# Editing a nanobody against a Saprospiraceae toxin

The target was a toxin from Saprospiraceae, or possibly one domain of it: MRFTFEISKLALNDLDEIWKYTAQQWSKQQANKYYKEIFQLINEICNNSELGKSIDEVKNGHRRINVKSHMIVYKIVNEKIYIDRILHQKMDIEKHLIE

The starting binder was a nanobody (VHH): EVQLLESGGGEVQPGGSLRLSCAASGFTISLEIMSWYRQAPGKQREWVSEIILRSHQDYAESVKGRFTISRDNAKNTLYLQMSSLRAEDTAVYYCAKFGDETDDPNDYHWGQGTLVTVKP

A model of the two together, with the target as the first chain:
């Protein structure tokens, strides 16, 4: 059964910054490609909600999965995927998961 | 199931203005990469403008300062506001949704187009 998803305001800002940075460092074409790759992975999570690694030790009920140099942090509630953050993989996940 | 339906084309005098609309169905426009293209008779289709999220708009050099891309997420509709129109802007204008295949950065879903004619 495919779940639906919702993207937090913080994750939307993360996407905005990822696109901006990628376009500046490489090209708008690469930024568009990476943007779509992130959404392809979100779609895969909706088809298999346990695809990401559990990070309950950091924040209960949360999972993470990598996409290139970033990680998608999400949780599952009532057959809905909540995308909380999309963080650079070198970031300290504990410090950036405020809620 | 993805459908894009353009409207708002017509005949206009040089220096005039038009607003094109693209009603989207089968998907939610707010998170998609959306574009306008145009094709003049006997010419190749050319990119005009693109919008991503709320803050990233880009334009072909030939239309900068004259055209504005926008969208209304509540109406699921993309817009192209055209002003200071010139004869060379005469074309069929196409709304485009960037495709889901990451291996092809030019993979788009296309509308049927709306004709804009700027009288000489």
């Amino acid at each position: 059964m495919r779940f639906t998803f919702e993207i937090s305001k913080l994750a939307l800002n993360d996407l905005d910054e990822i696109w901006k940075y990628t376009a500046q460092q490489w090209s708008k074409q690469q930024a568009n490609k990476y943007y779509k790759e992130i959404f392809q992975l979100i779609n895969e999570i909706c088809n298999n909600s346990e695809l990401g690694k559990s990070i309950d030790e950091v924040k209960n009920g949360h999972r993470r999965i990598n996409v290139k140099s970033h990680m998608i942090v999400y949780k599952i509630v009532n057959e809905k995927i909540y995308i909380d953050r999309i963080l650079h993989q070198k970031m300290d996940i504990e410090k950036h998961l405020i809620e | 199931e993805v459908q894009l339906l353009e409207s708002g084309g017509g005949e206009v005098q040089p220096g005039g203005s038009l607003r094109l609309s693209c009603a989207a169905s089968g998907f939610t426009i707010s998170l998609e990469i959306m574009s306008w293209y145009r094709q003049a008779p006997g010419k190749q289709r050319e990119w005009v403008s693109e919008i991503i999220l709320r803050s990233h708009q880009d334009y072909a050099e030939s239309v900068k300062g004259r055209f504005t891309i926008s969208r209304d997420n509540a109406k699921n509709t993309l817009y192209l506001q055209m002003s200071s129109l010139r004869a060379e802007d005469t074309a069929v204008y196409y709304c485009a949704k960037f495709g889901d295949e990451t291996d092809d950065p030019n993979d788009y879903h296309w509308g049927q187009g709306t004709l804009v004619t700027v009288k000489p």

The site on the toxin combined a hydrophobic patch (Phe5, Ile7, Leu15, Trp19, Tyr35, Phe39) with polar residues such as Asp16, Lys28, Asn32 and Lys36. All three nanobody binding loops, CDR1 to CDR3, reached it.

None of these binders was made or assayed; all structures and binding outcomes were computed. Each round was compared with the parent, the best design up to that point. Numbering is sequential along each chain, not an antibody scheme, and residues belong to the binder unless assigned to the toxin.

## Round 1: p.Glu50Asn + p.Ile52Met + p.Glu101Thr

With these edits, the binder was predicted to hold the toxin less tightly. In the parent's CDR2, Glu50 hydrogen-bonded to toxin Asn32 and Ile52 lay against toxin Trp19 and Tyr35, while CDR3's Glu101 only grazed toxin Gln40. The variant could not be placed reliably, but the shorter asparagine may have fallen out of hydrogen-bonding reach. The parent was kept.

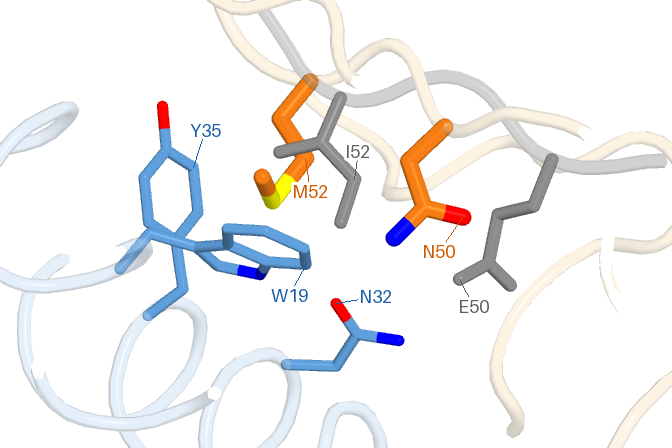
Edits p.Ile52Met + p.Glu50Asn, with old side chains in gray, new ones in orange, and toxin Trp19, Asn32 and Tyr35 in blue. Each close-up shows one of several predicted models, with close polar atoms joined by dashes; the text follows the consensus of the predictions, so the two can differ.

## Round 2: p.Leu31Asn + p.His56Met + p.Gly99Asp

The predicted effect of this variant was to reduce binding, and it was dropped. CDR1's Leu31 had covered toxin Phe5, Ile7 and Phe39, His56 had hydrogen-bonded to toxin Asp16, and Gly99 had brushed toxin Lys36. No dependable complex emerged, plausibly because polar asparagine suited the oily patch poorly and methionine could not replace histidine's hydrogen bonds.

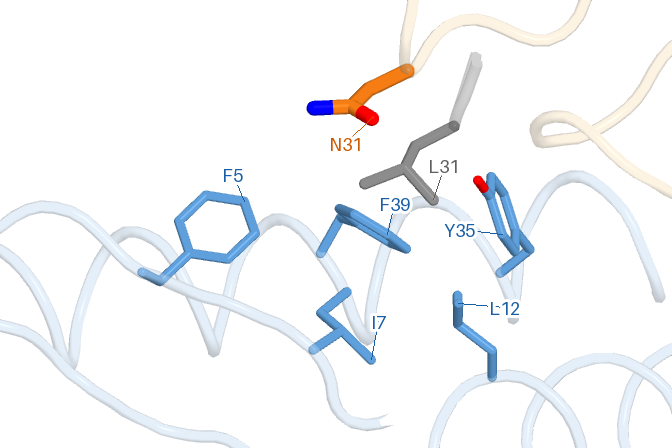
Edit p.Leu31Asn beside toxin Phe5, Ile7, Leu12, Tyr35 and Phe39.

## Round 3: p.Ile52Leu + p.Gln57Ile

If tested, this pair would be expected to come out ahead of the parent. Leu52 met toxin Trp19 and Tyr35 as isoleucine had, and position 57 made no lasting contact in either form. Nearby, Arg54 gained a hydrogen bond to toxin Asn13, while His56 lost one to toxin Asp16. CDR2 may have settled differently, though the contacts did not clearly explain the gain. Both edits were carried forward.

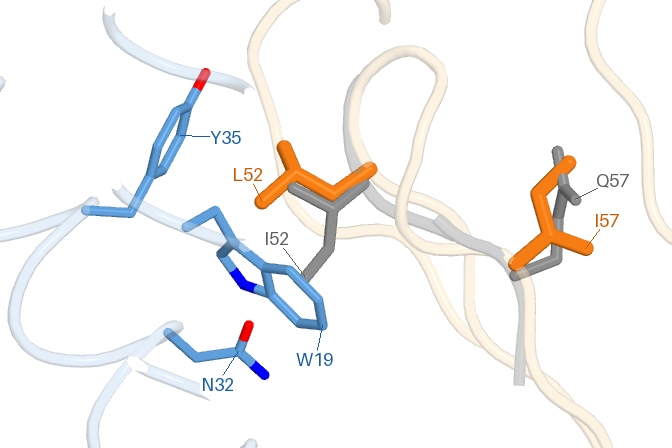
Edits p.Ile52Leu + p.Gln57Ile with toxin Trp19, Asn32 and Tyr35.

## Round 4: p.Arg54His + p.Thr102Glu

In this mutant, predicted binding was greatly diminished, so the parent stood. Arg54 had supplied both the hydrogen bond to toxin Asn13 and a salt bridge to toxin Asp16, hard tasks for a shorter, mostly neutral histidine. CDR3's Thr102 had rested against toxin Lys36 and Glu37, and the latter might repel a new glutamate. Without a trustworthy model of the variant, both explanations remained inferences.

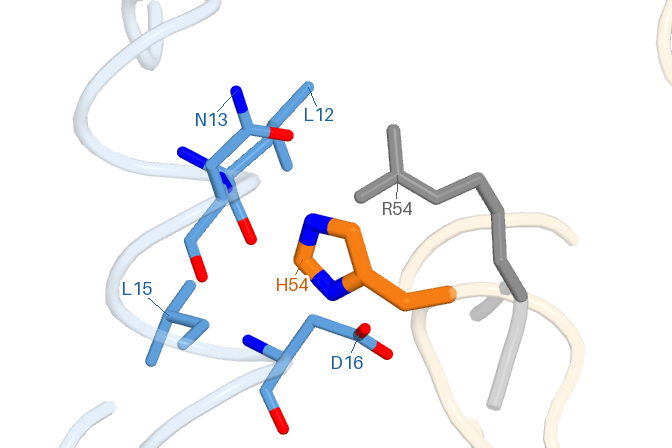
Edit p.Arg54His, overlaid on the parent's pose, with toxin Leu12, Asn13, Leu15 and Asp16.

## Round 5: p.Arg54Leu + p.Ser55Gly + p.Thr102Ser

Relative to the parent, these edits sharply weakened the modelled association and were discarded. Arg54 and Ser55 had both bonded to toxin Asp16, which neither replacement side chain could do, and Ser102 offered less surface to toxin Lys36 and Glu37. The variant's placement was uncertain; losing polar anchors while glycine loosened the loop could account for that.

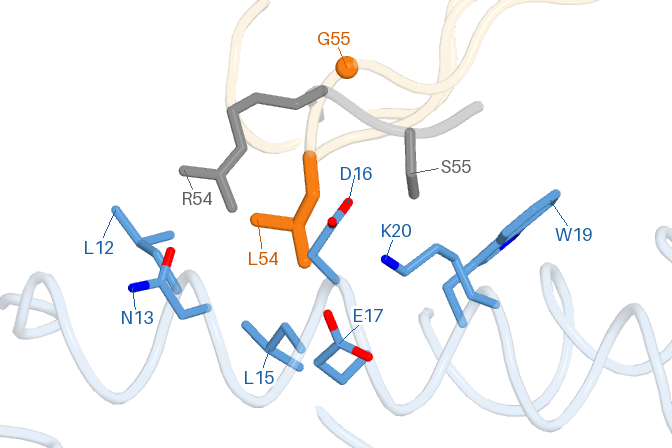
Edits p.Arg54Leu + p.Ser55Gly, overlaid on the parent's pose, near toxin Asn13, Asp16 and Trp19.

## Round 6: p.Asp58Asn + p.Phe98Leu

With this pair, the binder appeared in the prediction to bind less tightly. Asn58 gave up the salt bridge to toxin Lys28 and only skimmed toxin Trp19, while CDR3's Leu98 kept contact with toxin Asn32 and Lys36 and added toxin Lys33. The binder shifted, bringing Trp47 and Glu50 to toxin Lys28 but costing Leu31 its hold on toxin Tyr35 and Phe39. The losses apparently outweighed the gains, and the parent stayed.

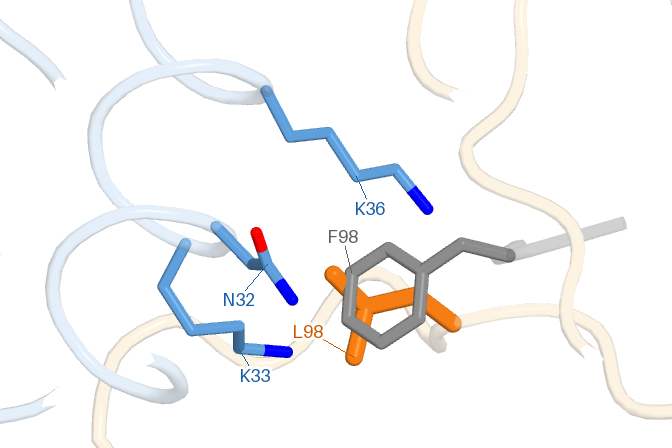
Edit p.Phe98Leu beside toxin Asn32, Lys33 and Lys36.

## Round 7: p.Ile33Gln + p.Leu52Ile

What this variant did to computed binding was reduce it severely, and it was set aside. CDR1's Ile33 had nestled against toxin Asn32, Tyr35 and Lys36, and Leu52 against toxin Trp19 and Tyr35. No reliable arrangement was found. Because the starting design had accommodated Ile52, polar glutamine in place of hydrophobic Ile33 was the likelier problem, although the reversal may have contributed.

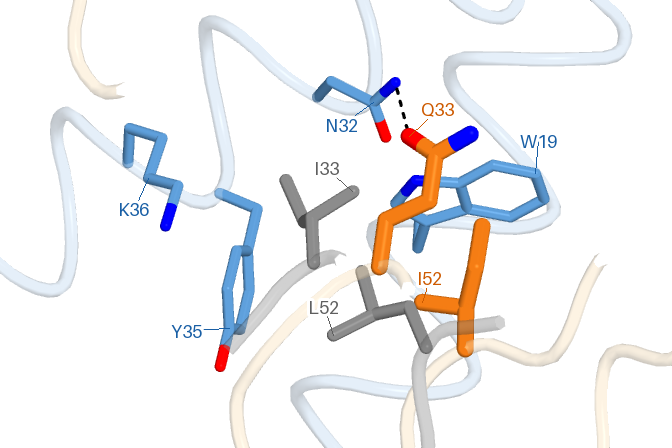
Edits p.Ile33Gln + p.Leu52Ile with toxin Trp19, Asn32, Tyr35 and Lys36.

## Round 8: p.Leu53Pro + p.Arg54Leu + p.Asp58Asn

In a test, this combination would be expected to beat the parent. The binder shifted, and position 54 traded its polar bonds to toxin Asn13 and Asp16 for a hydrophobic seat among toxin Phe5, Ile7, Leu12 and Phe39. Position 53 left toxin Leu15 and Asp16 to lie against toxin Tyr35 and Phe39, with a backbone hydrogen bond to that tyrosine. Position 58 exchanged toxin Lys28 for toxin Trp19, and Leu31 let go of toxin Phe5.

All three edits were carried forward. Leu54 and Asn58 had each appeared in a losing variant, so their value probably depended on context, perhaps on proline reshaping the loop.

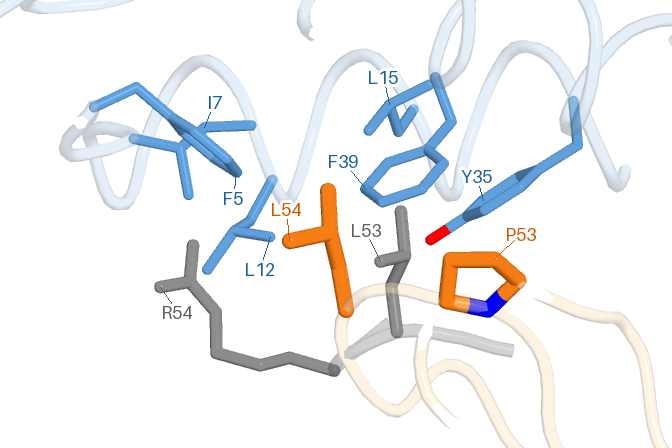
Edits p.Arg54Leu + p.Leu53Pro, with the old binder overlaid on the new pose, near toxin Phe5, Ile7, Leu12, Tyr35 and Phe39.

## Round 9: p.Asn58His + p.Asp103Pro

This mutant showed greatly enhanced predicted binding and became the parent. His58 stayed against toxin Trp19 and added a hydrogen bond to toxin Asp16, a double role suited to a polar aromatic ring. In CDR3, Pro103 reached toxin Gln29, where aspartate had lacked a stable partner. Framework Tyr37 gained a hydrogen bond to toxin Lys28, and the backbone bond to toxin Tyr35 passed from Pro53 to Leu54. Either edit, or both, could have driven the gain.

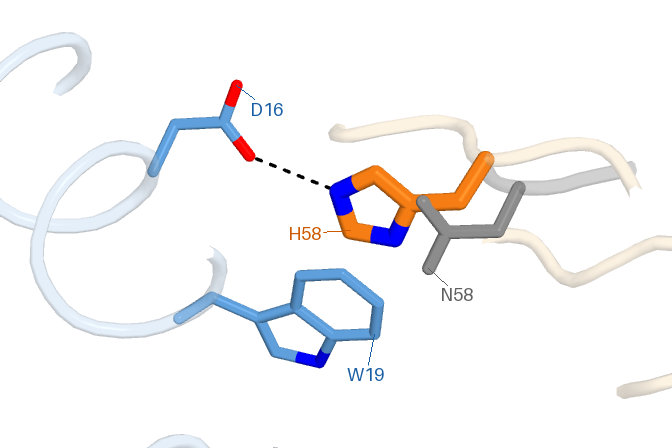
Edit p.Asn58His beside toxin Asp16 and Trp19.

## Round 10: p.His56Leu + p.His58Asn

Compared with the parent, these edits weakened the predicted association and were not kept. His56 had fitted among toxin Leu12, Leu15, Asp16 and Tyr35, hydrogen-bonding to the backbone of the first and to the tyrosine. Leucine made neither bond and touched only toxin Asp16 and Tyr35, while Asn58 lost the bond to toxin Asp16. Simple contact seemed a poor substitute for these polar links.

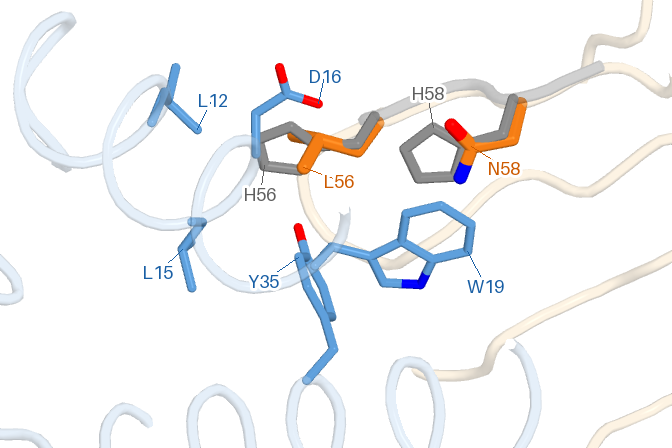
Edits p.His56Leu + p.His58Asn with toxin Leu12, Leu15, Asp16, Trp19 and Tyr35.

## Round 11: p.Ile33Val + p.His58Asn

With these edits, the binder was modelled as binding less tightly, leaving the parent in place. The smaller Val33 still met toxin Asn32 and Lys36. Asn58 again lost the hydrogen bond to toxin Asp16; His56 took up that partner but left toxin Leu12. A second setback involving Asn58 suggested that His58 mattered, though neither round isolated it.

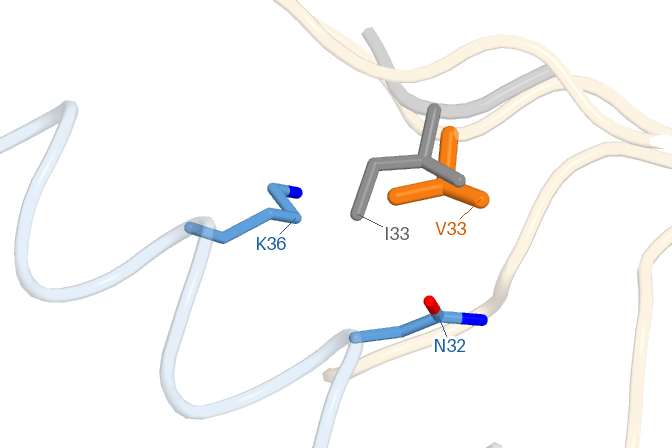
Edit p.Ile33Val beside toxin Asn32 and Lys36.

## Round 12: p.Ile33Tyr + p.Leu54Thr + p.Tyr108Phe

The computed effect of this variant was a steep reduction in binding, and it was rejected. No convincing complex was obtained. Threonine was probably too small and polar to replace Leu54 against toxin Phe5, Leu12 and Phe39, and tyrosine may have overfilled Ile33's place beside toxin Asn32 and Lys36. CDR3's Tyr108 had made only glancing contacts.

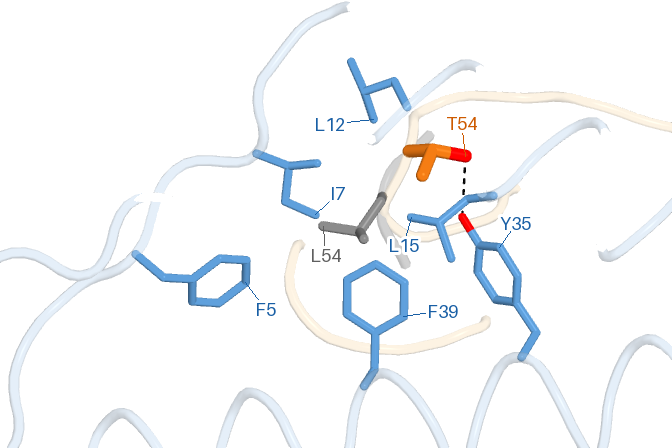
Edit p.Leu54Thr among toxin Phe5, Ile7, Leu12, Leu15, Tyr35 and Phe39.

## Round 13: p.Glu32Trp + p.Ser55Phe + p.His56Lys

If assayed, this variant would be expected to fall far behind the parent, which was retained. Tryptophan removed the charge that paired CDR1's Glu32 with toxin Lys36, and phenylalanine added bulk where Ser55 had scarcely met toxin Tyr35. Flexible, charged lysine seemed unlikely to reproduce His56's fit against toxin Leu12, Leu15 and Tyr35. The binding geometry was too uncertain to separate these possible causes.

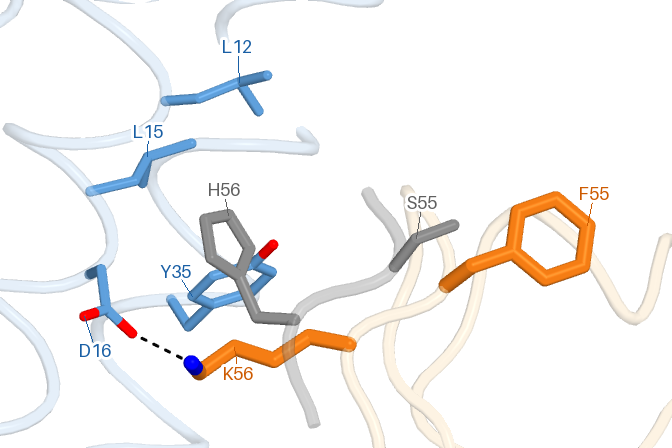
Edits p.His56Lys + p.Ser55Phe with toxin Leu12, Leu15, Asp16 and Tyr35.

## Round 14: p.Leu52Asp + p.Pro53Phe

For this mutant, modelled binding was heavily diminished, and neither edit was adopted. Leu52 and Pro53 had both leaned on toxin Tyr35, with the proline also reaching toxin Phe39. The variant found no well-defined position. Burying aspartate's charge against an aromatic ring would be costly, and removing proline may have relaxed a useful loop shape.

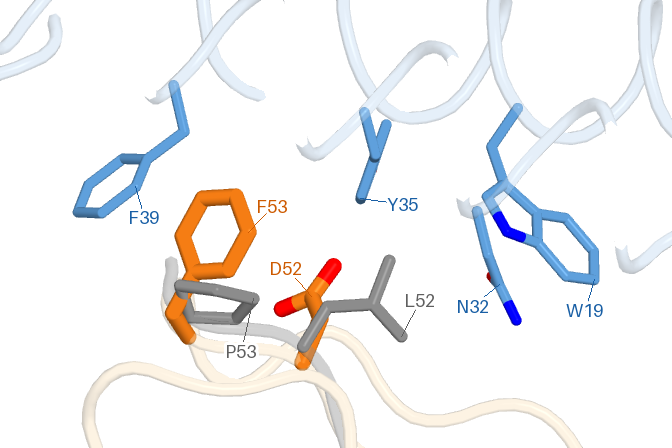
Edits p.Pro53Phe + p.Leu52Asp with toxin Trp19, Asn32, Tyr35 and Phe39.

## Round 15: p.Glu32Asp + p.Phe98Leu + p.Pro103Asp

Relative to the parent, this set weakened the computed association and went no further. Asp32 preserved the salt bridge to toxin Lys36, while Leu98 swapped packing against that lysine for a backbone hydrogen bond. Asp103 lost toxin Gln29, Ile33 lost toxin Lys36, and His58 lost its bond to toxin Asp16. New links, including a Glu50 salt bridge to toxin Lys28, apparently did not compensate.

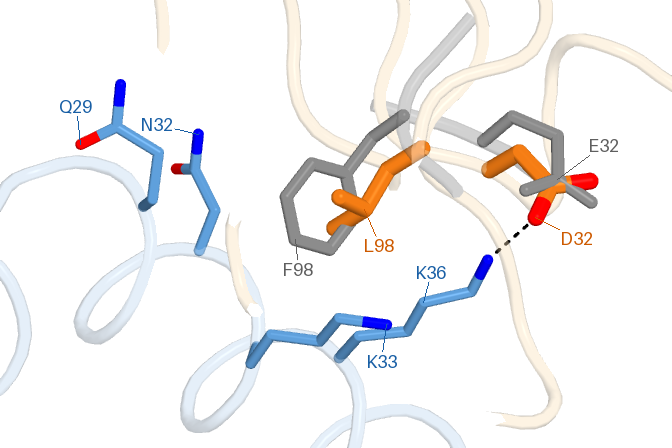
Edits p.Phe98Leu + p.Glu32Asp with toxin Gln29, Asn32, Lys33 and Lys36.

## Round 16: p.Phe98Leu + p.Tyr108Gln

With this pair, the binder was predicted to bind about as tightly as the parent, which stayed. Phe98 had lain along toxin Asn32, Lys33 and Lys36, whereas leucine only brushed that helix, and Gln108 lost tyrosine's faint contacts. At toxin Lys28, a Glu50 salt bridge replaced the Tyr37 hydrogen bond. Neither CDR3 ring therefore seemed essential in this setting.

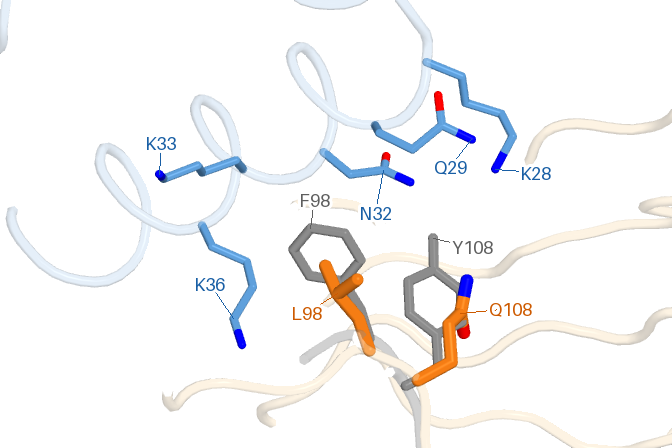
Edits p.Phe98Leu + p.Tyr108Gln with toxin Lys28, Gln29, Asn32, Lys33 and Lys36.

## Round 17: p.Ile33Leu + p.Glu50Asp + p.Tyr108Arg

What this variant did to predicted binding was lower it, so it was dropped. Asp50 kept the hydrogen bond to toxin Asn32 and added a salt bridge to toxin Lys28, while Arg108 stayed peripheral. However, Leu33 and Phe98 lost toxin Lys36, Leu54 lost toxin Leu12, and Tyr37 no longer bonded to toxin Lys28. The extra charge pair seemingly could not repay the looser fit.

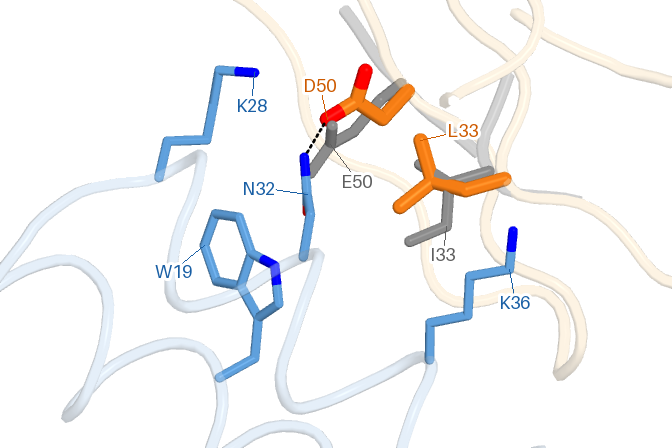
Edits p.Glu50Asp + p.Ile33Leu with toxin Trp19, Lys28, Asn32 and Lys36.

## Round 18: p.Ser30Gly + p.Glu32Asp + p.Phe98Leu

If tested, these edits would be expected to trail the parent, and they were not kept. CDR1's position 30 had no persistent contact before or after. Asp32 still paired with toxin Lys36 and Glu50 gained toxin Lys28, but positions 33 and 98 no longer pressed against toxin Lys36. Since Leu98 had been tolerated in round 16, the shorter acid, shared with round 15, was a plausible but unproven cause.

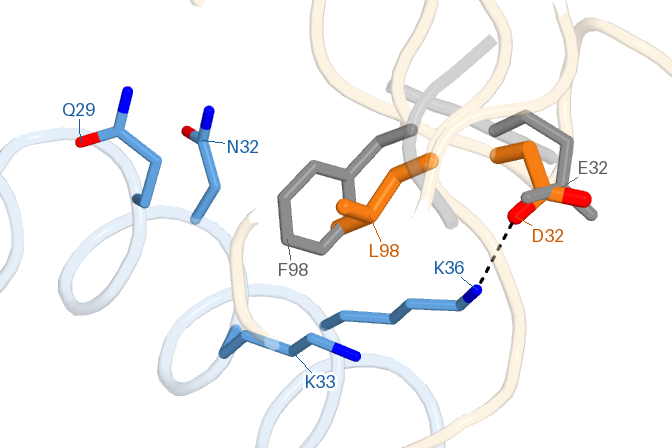
Edits p.Phe98Leu + p.Glu32Asp near toxin Gln29, Asn32, Lys33 and Lys36.

## The final design

The best design came from round 9: EVQLLESGGGEVQPGGSLRLSCAASGFTISLEIMSWYRQAPGKQREWVSEILPLSHIHYAESVKGRFTISRDNAKNTLYLQMSSLRAEDTAVYYCAKFGDETPDPNDYHWGQGTLVTVKP

It differed from the start by p.Ile52Leu + p.Leu53Pro + p.Arg54Leu + p.Gln57Ile + p.Asp58His + p.Asp103Pro. It was predicted to bind far better, with a confidently modelled interface.

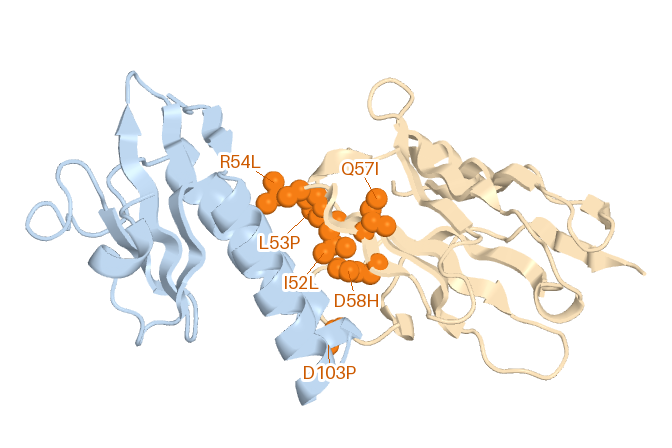
The final complex, with the toxin in pale blue, the binder in pale orange and side chains that differ from the start as orange spheres.

## What this target wants from a binder

The predictions favored an interface centred on CDR2. Hydrophobic Leu52 and Pro53 covered toxin Tyr35, and Leu54, in company with that proline, reached toxin Phe5, Leu12 and Phe39. Positions 56 and 58 did best with histidines, which could both pack and hydrogen-bond around toxin Leu12, Asp16 and Trp19.

Around this core, the favored design engaged toxin Lys36 with two acids, Glu32 and Asp100, and with Ile33. Glu50 bonded to toxin Asn32, Pro103 and Pro105 met toxin Gln29, and framework Tyr37 and Trp47 held toxin Lys28. Positions 98 and 108 seemed more forgiving.

The predictions disfavored variants that put polar side chains in place of Leu52 or Leu54, replaced either histidine, or altered Glu32 or Ile33, even conservatively. Because edits always came in groups, these preferences were inferred from combinations. Across them, an added salt bridge to toxin Lys28 was never enough to improve predicted binding when contacts were lost elsewhere.